# Fitting a nanobody to histidinol-phosphatase

How does a nanobody hold on to a surface where charged groups sit among oily ones? This site on a bacterial histidinol-phosphatase mixes acids and an arginine with leucines, proline and tryptophan. Covering the nonpolar groups is favorable, but any polar group stripped of water needs a new partner.

Target sequence: MFEEELAFAGDLAGAAGEIALSLFGTDLRVKLKPDHSPVTEADTSIEAMVRERVRERYPSDAVLGEEGGLEGGGSRRWIVDPIDATKNFADGVQIWGTLIALAVDDEPVLGVVNAPALGERYEAVRGGGARLNGQPIRVSRADRLNRAFVLHGSVELVLEGPYAAPLQEVFRDARRNRGFGDFWGHMLVARGSADAMFERELATWDFAAVQVIVEEAGGRVTTFEGGPLEHGGSVLSTNRVLHDEILARLKGSAW

Starting nanobody: QLQLVESGGGLVQAGGSLRLSCTASGRTGGMGWFRQGPGKEREFVASINWSGSSTYYADSVKGRFTISRDNAKNTLYLQMNSLKSEDTAVYYCAKLPGLLPKSYYYEEEAYDVWGKGTRVTVSS

Predicted complex (target, then binder):
Amino acid sequence: MFEEELAFAGDLAGAAGEIALSLFGTDLRVKLKPDHSPVTEADTSIEAMVRERVRERYPSDAVLGEEGGLEGGGSRRWIVDPIDATKNFADGVQIWGTLIALAVDDEPVLGVVNAPALGERYEAVRGGGARLNGQPIRVSRADRLNRAFVLHGSVELVLEGPYAAPLQEVFRDARRNRGFGDFWGHMLVARGSADAMFERELATWDFAAVQVIVEEAGGRVTTFEGGPLEHGGSVLSTNRVLHDEILARLKGSAW
Amino acid sequence: QLQLVESGGGLVQAGGSLRLSCTASGRTGGMGWFRQGPGKEREFVASINWSGSSTYYADSVKGRFTISRDNAKNTLYLQMNSLKSEDTAVYYCAKLPGLLPKSYYYEEEAYDVWGKGTRVTVSS
Repeated sequence: MFEEELAFAGDLAGAAGEIALSLFGTDLRVKLKPDHSPVTEADTSIEAMVRERVRERYPSDAVLGEEGGLEGGGSRRWIVDPIDATKNFADGVQIWGTLIALAVDDEPVLGVVNAPALGERYEAVRGGGARLNGQPIRVSRADRLNRAFVLHGSVELVLEGPYAAPLQEVFRDARRNRGFGDFWGHMLVARGSADAMFERELATWDFAAVQVIVEEAGGRVTTFEGGPLEHGGSVLSTNRVLHDEILARLKGSAW
Repeated sequence: QLQLVESGGGLVQAGGSLRLSCTASGRTGGMGWFRQGPGKEREFVASINWSGSSTYYADSVKGRFTISRDNAKNTLYLQMNSLKSEDTAVYYCAKLPGLLPKSYYYEEEAYDVWGKGTRVTVSS
């Protein structure tokens, strides 16, 4: 029962959206971090704001963020991605958002995804279901891969790595595929517009909020191996009904 | 309430091998081994993520020690080969909170549940 925390996360995401929108489409300075990931002044400003407000409202809670790392300890940890899809943000592509989650004892219990350039805010708390702009959402009912709309974040997914071959088969056999990537592909699964989303090498702040929202919409989220999510691992989000068929295809071809 | 219990310590001759085990009373996430030698601070030895797909080692044990886990048994292992007198220590099993970046797997202060340790003595 984290309704007050969910409201707080929504307020954070709204404030973050105002900061990010004021800079979206302007002449931004993009810096590359040592791992070659981008960062802008919007990212650092939003994360600083989140940390300050968490410190004020929940002084005993930890914060894990993409830019500032882990601050604090204990059982409650706020997880923030100030701008998921920073490359899109910097390039003027509307598909970017602020992702905020709270984890308790390593289990994400709420998530907010705010994509202000799309006019979309997704939210969920465990046991409360998932909502888009205040309206309940649920995953789709497609029950066979040849009737499914499947998504990926980048073509490298099917060109490289141990899952390239089985993923090529999955995408070939699906009714439809698109590269509607980053957080948004998972949100399309949550709201029932697509049936499965595949990503690899996601940081915790990329998937924590997404996981809660997809699962509360009735979906299922695992690694490509079918296990719990881990920092830097793969993420498969589905409408639940397709999940085992997809895992079987990935397992049977992954050697 | 999660408990970690180490076993497998003992006396071994230099050049020998020993396998440590750590049994958890429930599910864990990332896990690691630390050690404290006589008169020294506790130091990182090895760590592993939940799936076992990522393993990390201190430079002093690379190539000699292997960390592994059996999630069906909630058990963490440390296979120690080519043991040296410098490996003499109390070895501690520890649990890392889940969902953390890899850099935290090396950091003692990130681990939140600890076993009581098992003693390894390497004689010359």

All the structures and binding effects described here come from computer prediction, not from experiments. Residues are numbered sequentially along each chain, not by an antibody scheme. Every swap is in the nanobody, and each step is compared with the baseline, the best design so far.

## The CDR3 and CDR2 loops

What happens when L99->G removes a side chain from CDR3, the nanobody's long third binding loop? The swap is predicted to be harmless but brings no gain, so the baseline stays. L99 rests against target D106, P108, T204 and F207. Glycine gives up that packing but keeps the backbone hydrogen bond to target T204, while nanobody L100 settles against target L64, perhaps compensating.

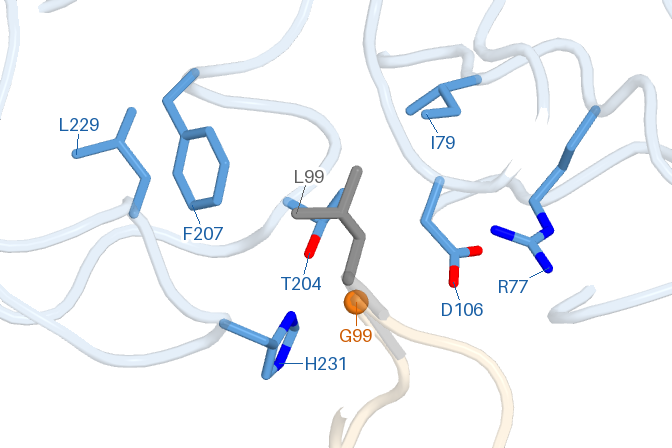
L99->G is shown near target D106, T204 and F207, with the old side chain gray, the new residue orange and target residues blue. Dashes in these pictures mark polar contacts in a single prediction; the text follows the consensus of the predictions, so the two can differ.

What about W50->Y and S51->A in CDR2, together with G98->T and P101->L? This set underperforms badly in silico. In the baseline, W50 lies on target P228, W50 and S51 hydrogen-bond to target E230, the G98 backbone bonds to target R77 and D106, and P101 meets target L64, W205 and H231. The variant cannot be placed reliably, and no single swap can be blamed.

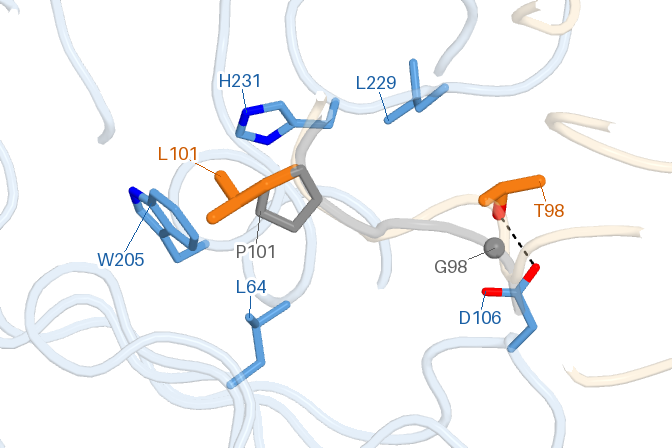
G98->T and P101->L are shown with target L64, D106, W205 and H231.

How does L100->Q fare? It is far inferior by the score. L100 only brushes target L64, L70, R77, T204 and H231, yet with glutamine no dependable complex emerges. Such light contacts hardly explain the loss, though a polar amide may be costly beside the target's leucines.

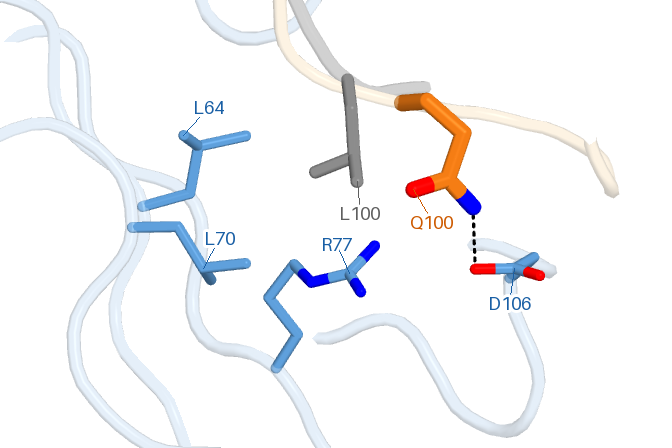
L100->Q appears among target L64, L70, R77 and D106.

And next door, P101->E? The swap is predicted to be very harmful. The proline ring sits against target L64, W205 and H231, whereas the glutamate variant has no trustworthy placement. Proline offers nonpolar surface and restrains the backbone, and a flexible acid probably does neither job.

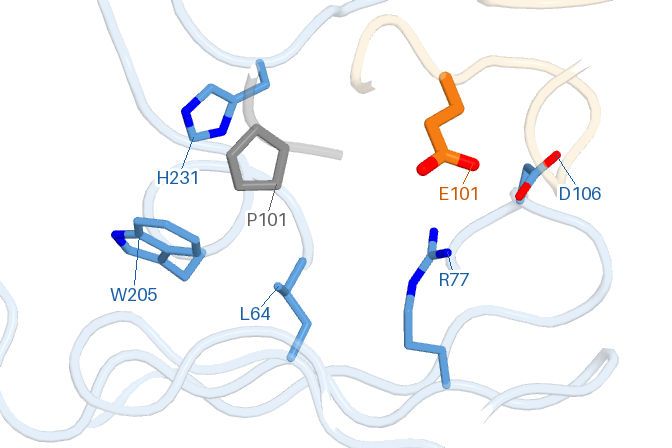
P101->E is overlaid on the baseline's pose, beside target L64, W205 and H231.

What does S51->D do in CDR2? It underperforms in silico. The serine hydrogen-bonds to target E230, while aspartate makes no lasting contact, although nanobody L100 gains packing against target L64. A likely cause is that a hydrogen-bond donor has become an acid facing another acid.

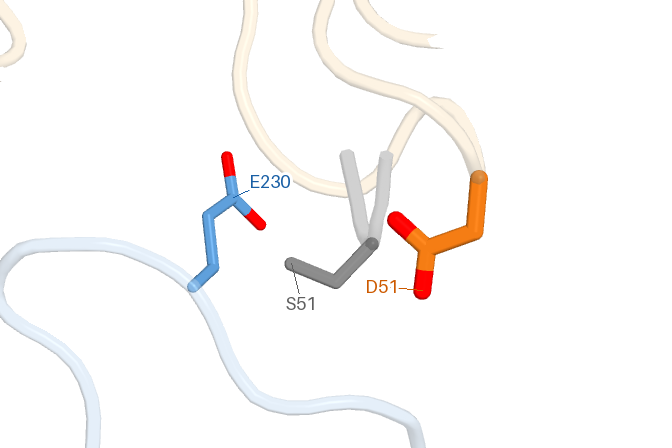
S51->D is shown beside target E230.

How does Y104->I, further along CDR3, compare? By the score it is much inferior. Tyrosine lies against target L70 and hydrogen-bonds to its backbone, but with isoleucine the docking becomes uncertain. Hydrophobic character alone seems insufficient here.

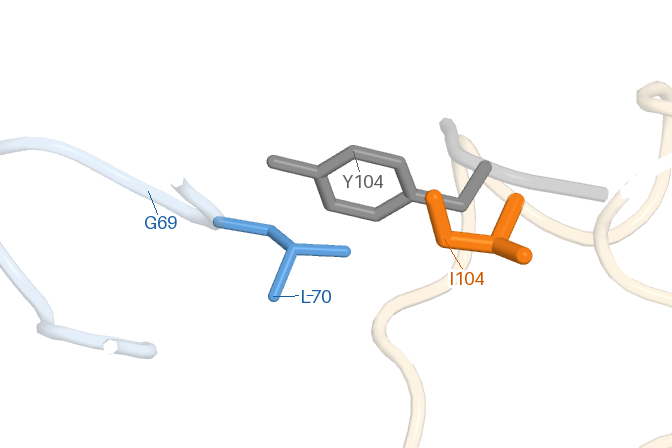
Y104->I appears next to target G69 and L70.

What if N49->D, W50->L, L99->I and K102->S come together? The combination is predicted to be very harmful. In the baseline, N49 bonds to target E230, W50 covers target P228, L99 rests around target T204 and F207, and K102 grazes target H231. No reliable arrangement is found for the variant. An acid facing target E230 could contribute, but the swaps are not separated.

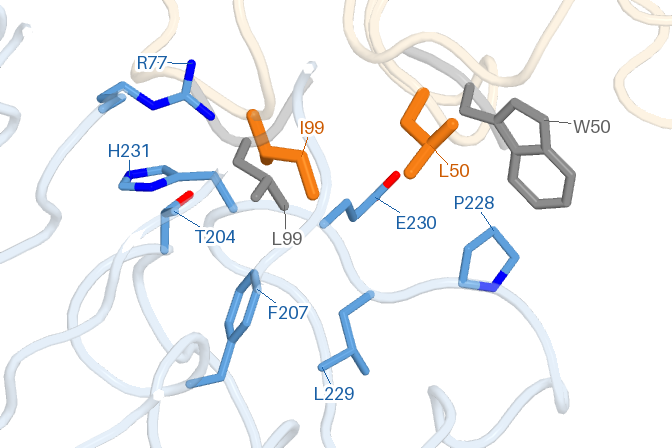
L99->I and W50->L are shown with target T204, F207, P228 and E230.

## The CDR3 stretch facing target R77 and D106

What comes of adding an aromatic ring through P97->F? The design underperforms by a wide margin in silico. Proline only skims target R77 and D106, and the phenylalanine variant finds no convincing position. The contacts leave the cause open, though a broad, rigid ring may fit poorly here.

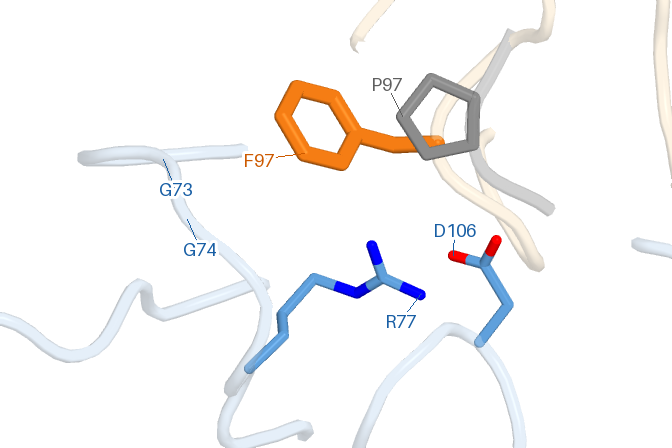
P97->F is drawn with target G73, G74, R77 and D106.

How does an acid do, with L100->E? It is predicted to be strongly harmful. Leucine's light contacts give way to an uncertain complex, even though target R77 is near enough to suggest a salt bridge. As with glutamine, polarity seems unwelcome.

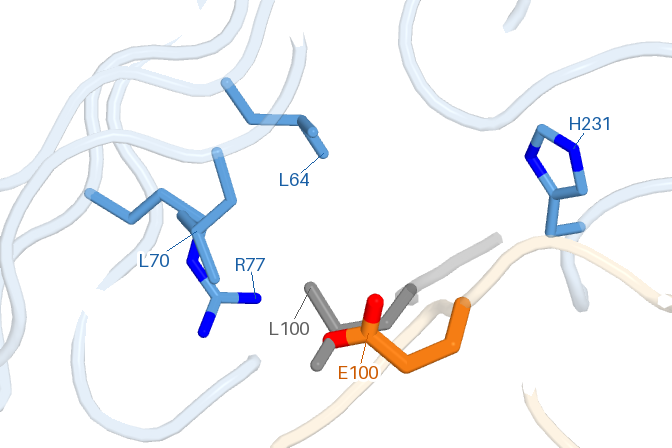
L100->E is shown among target L64, L70, R77 and H231.

What about exchanging one nonpolar residue for another, L99->V? The result is far inferior by the score. Leucine's packing and its backbone bond to target T204 are replaced by no clear binding mode. Since glycine is tolerated, lost bulk is an unlikely cause. Valine branches right beside the backbone and may disfavor the shape this loop needs.

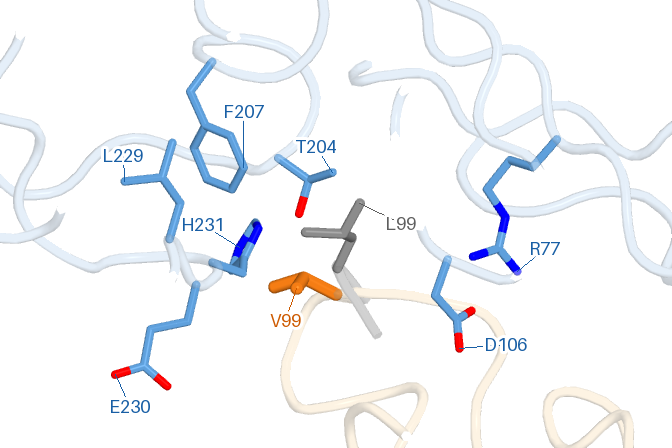
L99->V appears with target D106, T204 and F207.

And the shorter acid, L100->D? It underperforms in silico, though less severely than glutamate. Aspartate only grazes target R77 and H231, and the nanobody shifts. Hydrogen bonds are lost from S51 to target E230, from G98 to target R77 and from Y104 to target L70. New backbone bonds join G98 to target H231 and L99 to target D106, and W50 meets target G226, but these apparently do not make up the difference.

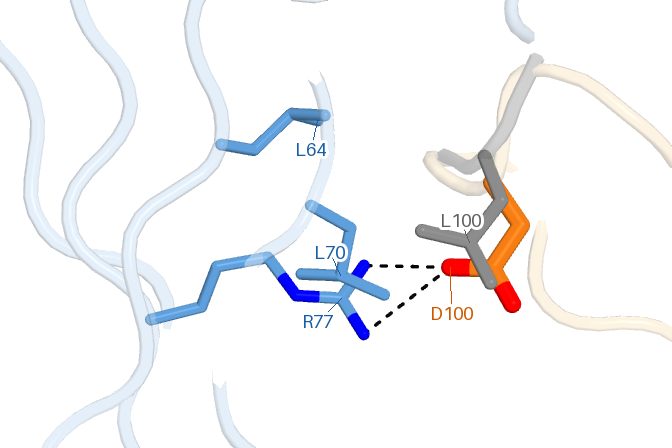
L100->D is shown near target L64, L70 and R77.

## CDR1 and CDR3 around the target's acidic patch

What does G29->Y do in CDR1 of the still unchanged starting design? It outperforms the baseline in silico and is carried forward. Glycine has no stable contact, whereas tyrosine leans on target D106 and hydrogen-bonds to target E107. Its ring plausibly spans the gap and delivers a hydroxyl donor to the acidic patch.

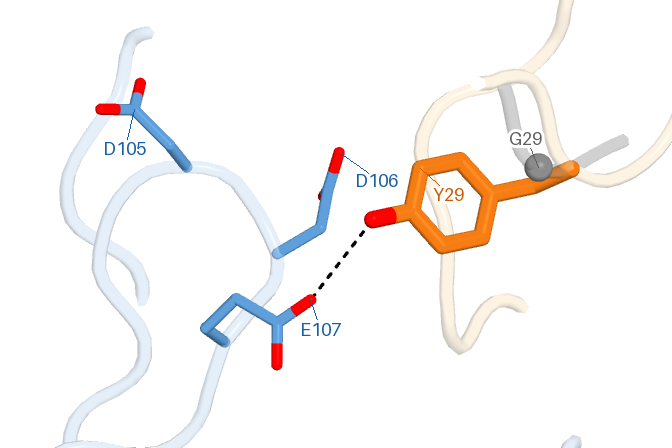
G29->Y is shown beside target D105, D106 and E107.

With Y29 in place, how does P97->R fare? It is level by the score and is not kept. Where proline skims the surface, arginine brings a positive charge near target R77. Meanwhile, nanobody R27 and K95 gain salt bridges to target E107 and D106 respectively, and L100 settles on target L70. These gains may offset the repulsion.

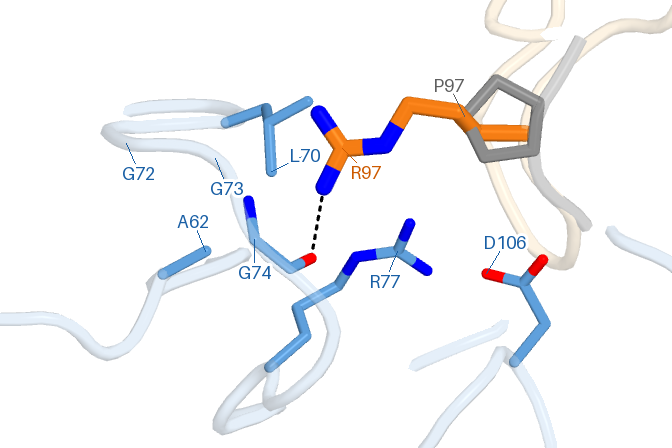
P97->R appears with target L70, G74, R77 and D106.

What follows from Y29->F, P97->L, G98->R and K102->R together? The set is predicted to be very harmful. The complex becomes unreliable, so only the old contacts guide us. Phenylalanine lacks the hydroxyl that bonds to target E107, and arginine may crowd the spot where G98 bonds to target R77 and D106. Neither explanation is tested separately.

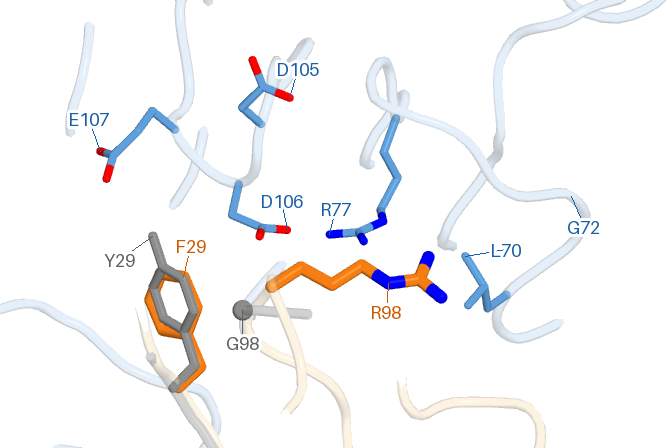
Y29->F and G98->R are overlaid on the baseline's pose, with target R77, D106 and E107.

## CDR3 and the rim of the interface

What does reversing a charge with K102->E bring? The swap is predicted to be helpful and joins Y29 in the baseline. Lysine and glutamate both merely graze target H231, so the contacts do not explain the gain.

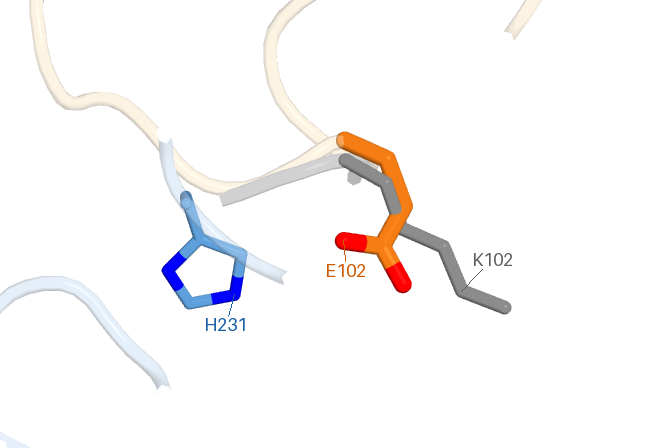
K102->E is shown beside target H231.

What if P97->R and L99->G return, alongside S103->E and A110->Q? This design is superior by the score, and all four swaps are kept. R97 now hydrogen-bonds to the backbone of target G74, though it remains near the positive target R77. G99 sheds leucine's packing but retains the bond to target T204. E103, like the serine before it, makes no lasting contact, and Q110 newly brushes target L70.

Elsewhere, nanobody K95 regains its salt bridge to target D106, nanobody D112 comes near that same acid, and P101 loses its packing against target L64. The credit belongs to the set, since no single swap is shown to cause the gain.

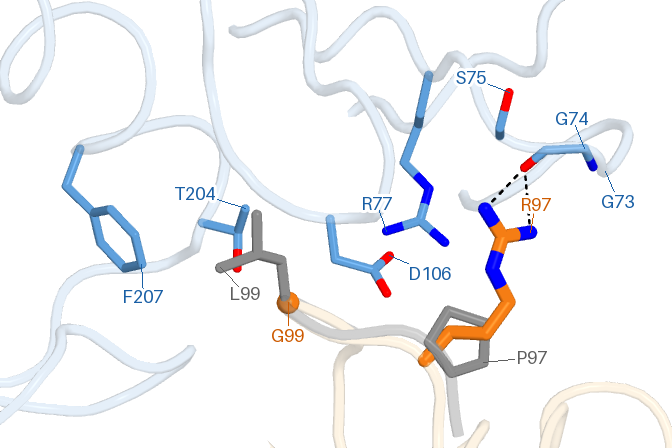
L99->G and P97->R are drawn with target G74, R77, T204 and F207.

How does a smaller hydroxyl-bearing residue do, with Y104->S? It underperforms in silico, and the baseline stands. Serine loses both the packing and the hydrogen bond to target L70, although W50 gains contact with target G227 and P101 with target L64. Taken with the isoleucine result, this suggests that the position benefits from both tyrosine's ring and its far-reaching hydroxyl.

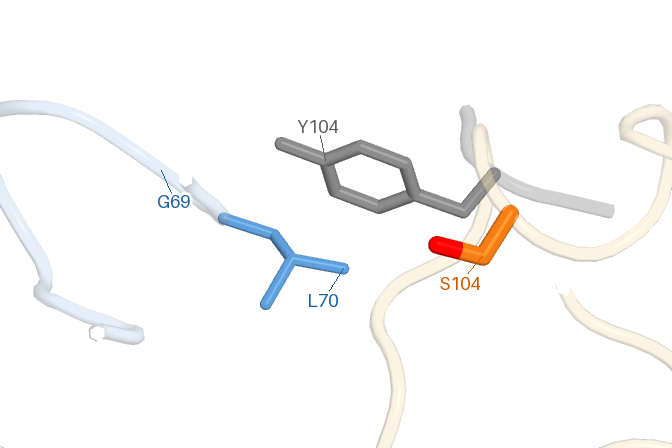
Y104->S appears next to target G69 and L70.

## The whole interface

The best design carries G29->Y, P97->R, L99->G, K102->E, S103->E and A110->Q. It far outperforms the start in silico, and its interface is predicted with confidence.

Final nanobody: QLQLVESGGGLVQAGGSLRLSCTASGRTYGMGWFRQGPGKEREFVASINWSGSSTYYADSVKGRFTISRDNAKNTLYLQMNSLKSEDTAVYYCAKLRGGLPEEYYYEEEQYDVWGKGTRVTVSS

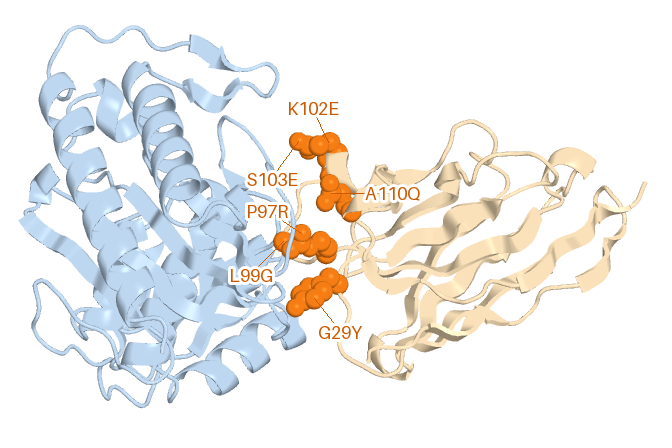
The final complex shows the target in pale blue and the nanobody in pale orange, with changed side chains as orange spheres.

So what does this target want from a binder? The predictions favor hydrogen-bond donors and positive charges facing its acids: N49 and S51 at target E230, Y29 and R27 at target E107, and K95 at target D106. They favor rings and nonpolar side chains on the surfaces between, with W50 on target P228, P101 on target W205 and H231, and L100 and Y104 on target L70. At nanobody positions 98 and 99 the backbone makes the hydrogen bonds, with glycine retained at 98 and either glycine or leucine accepted at 99. Glutamate is preferred to lysine at 102, for reasons that remain unclear.

The same predictions argue against giving the nanobody an acid at 51 or 101, a polar side chain at 100, valine at 99, phenylalanine at 97, or isoleucine or serine at 104.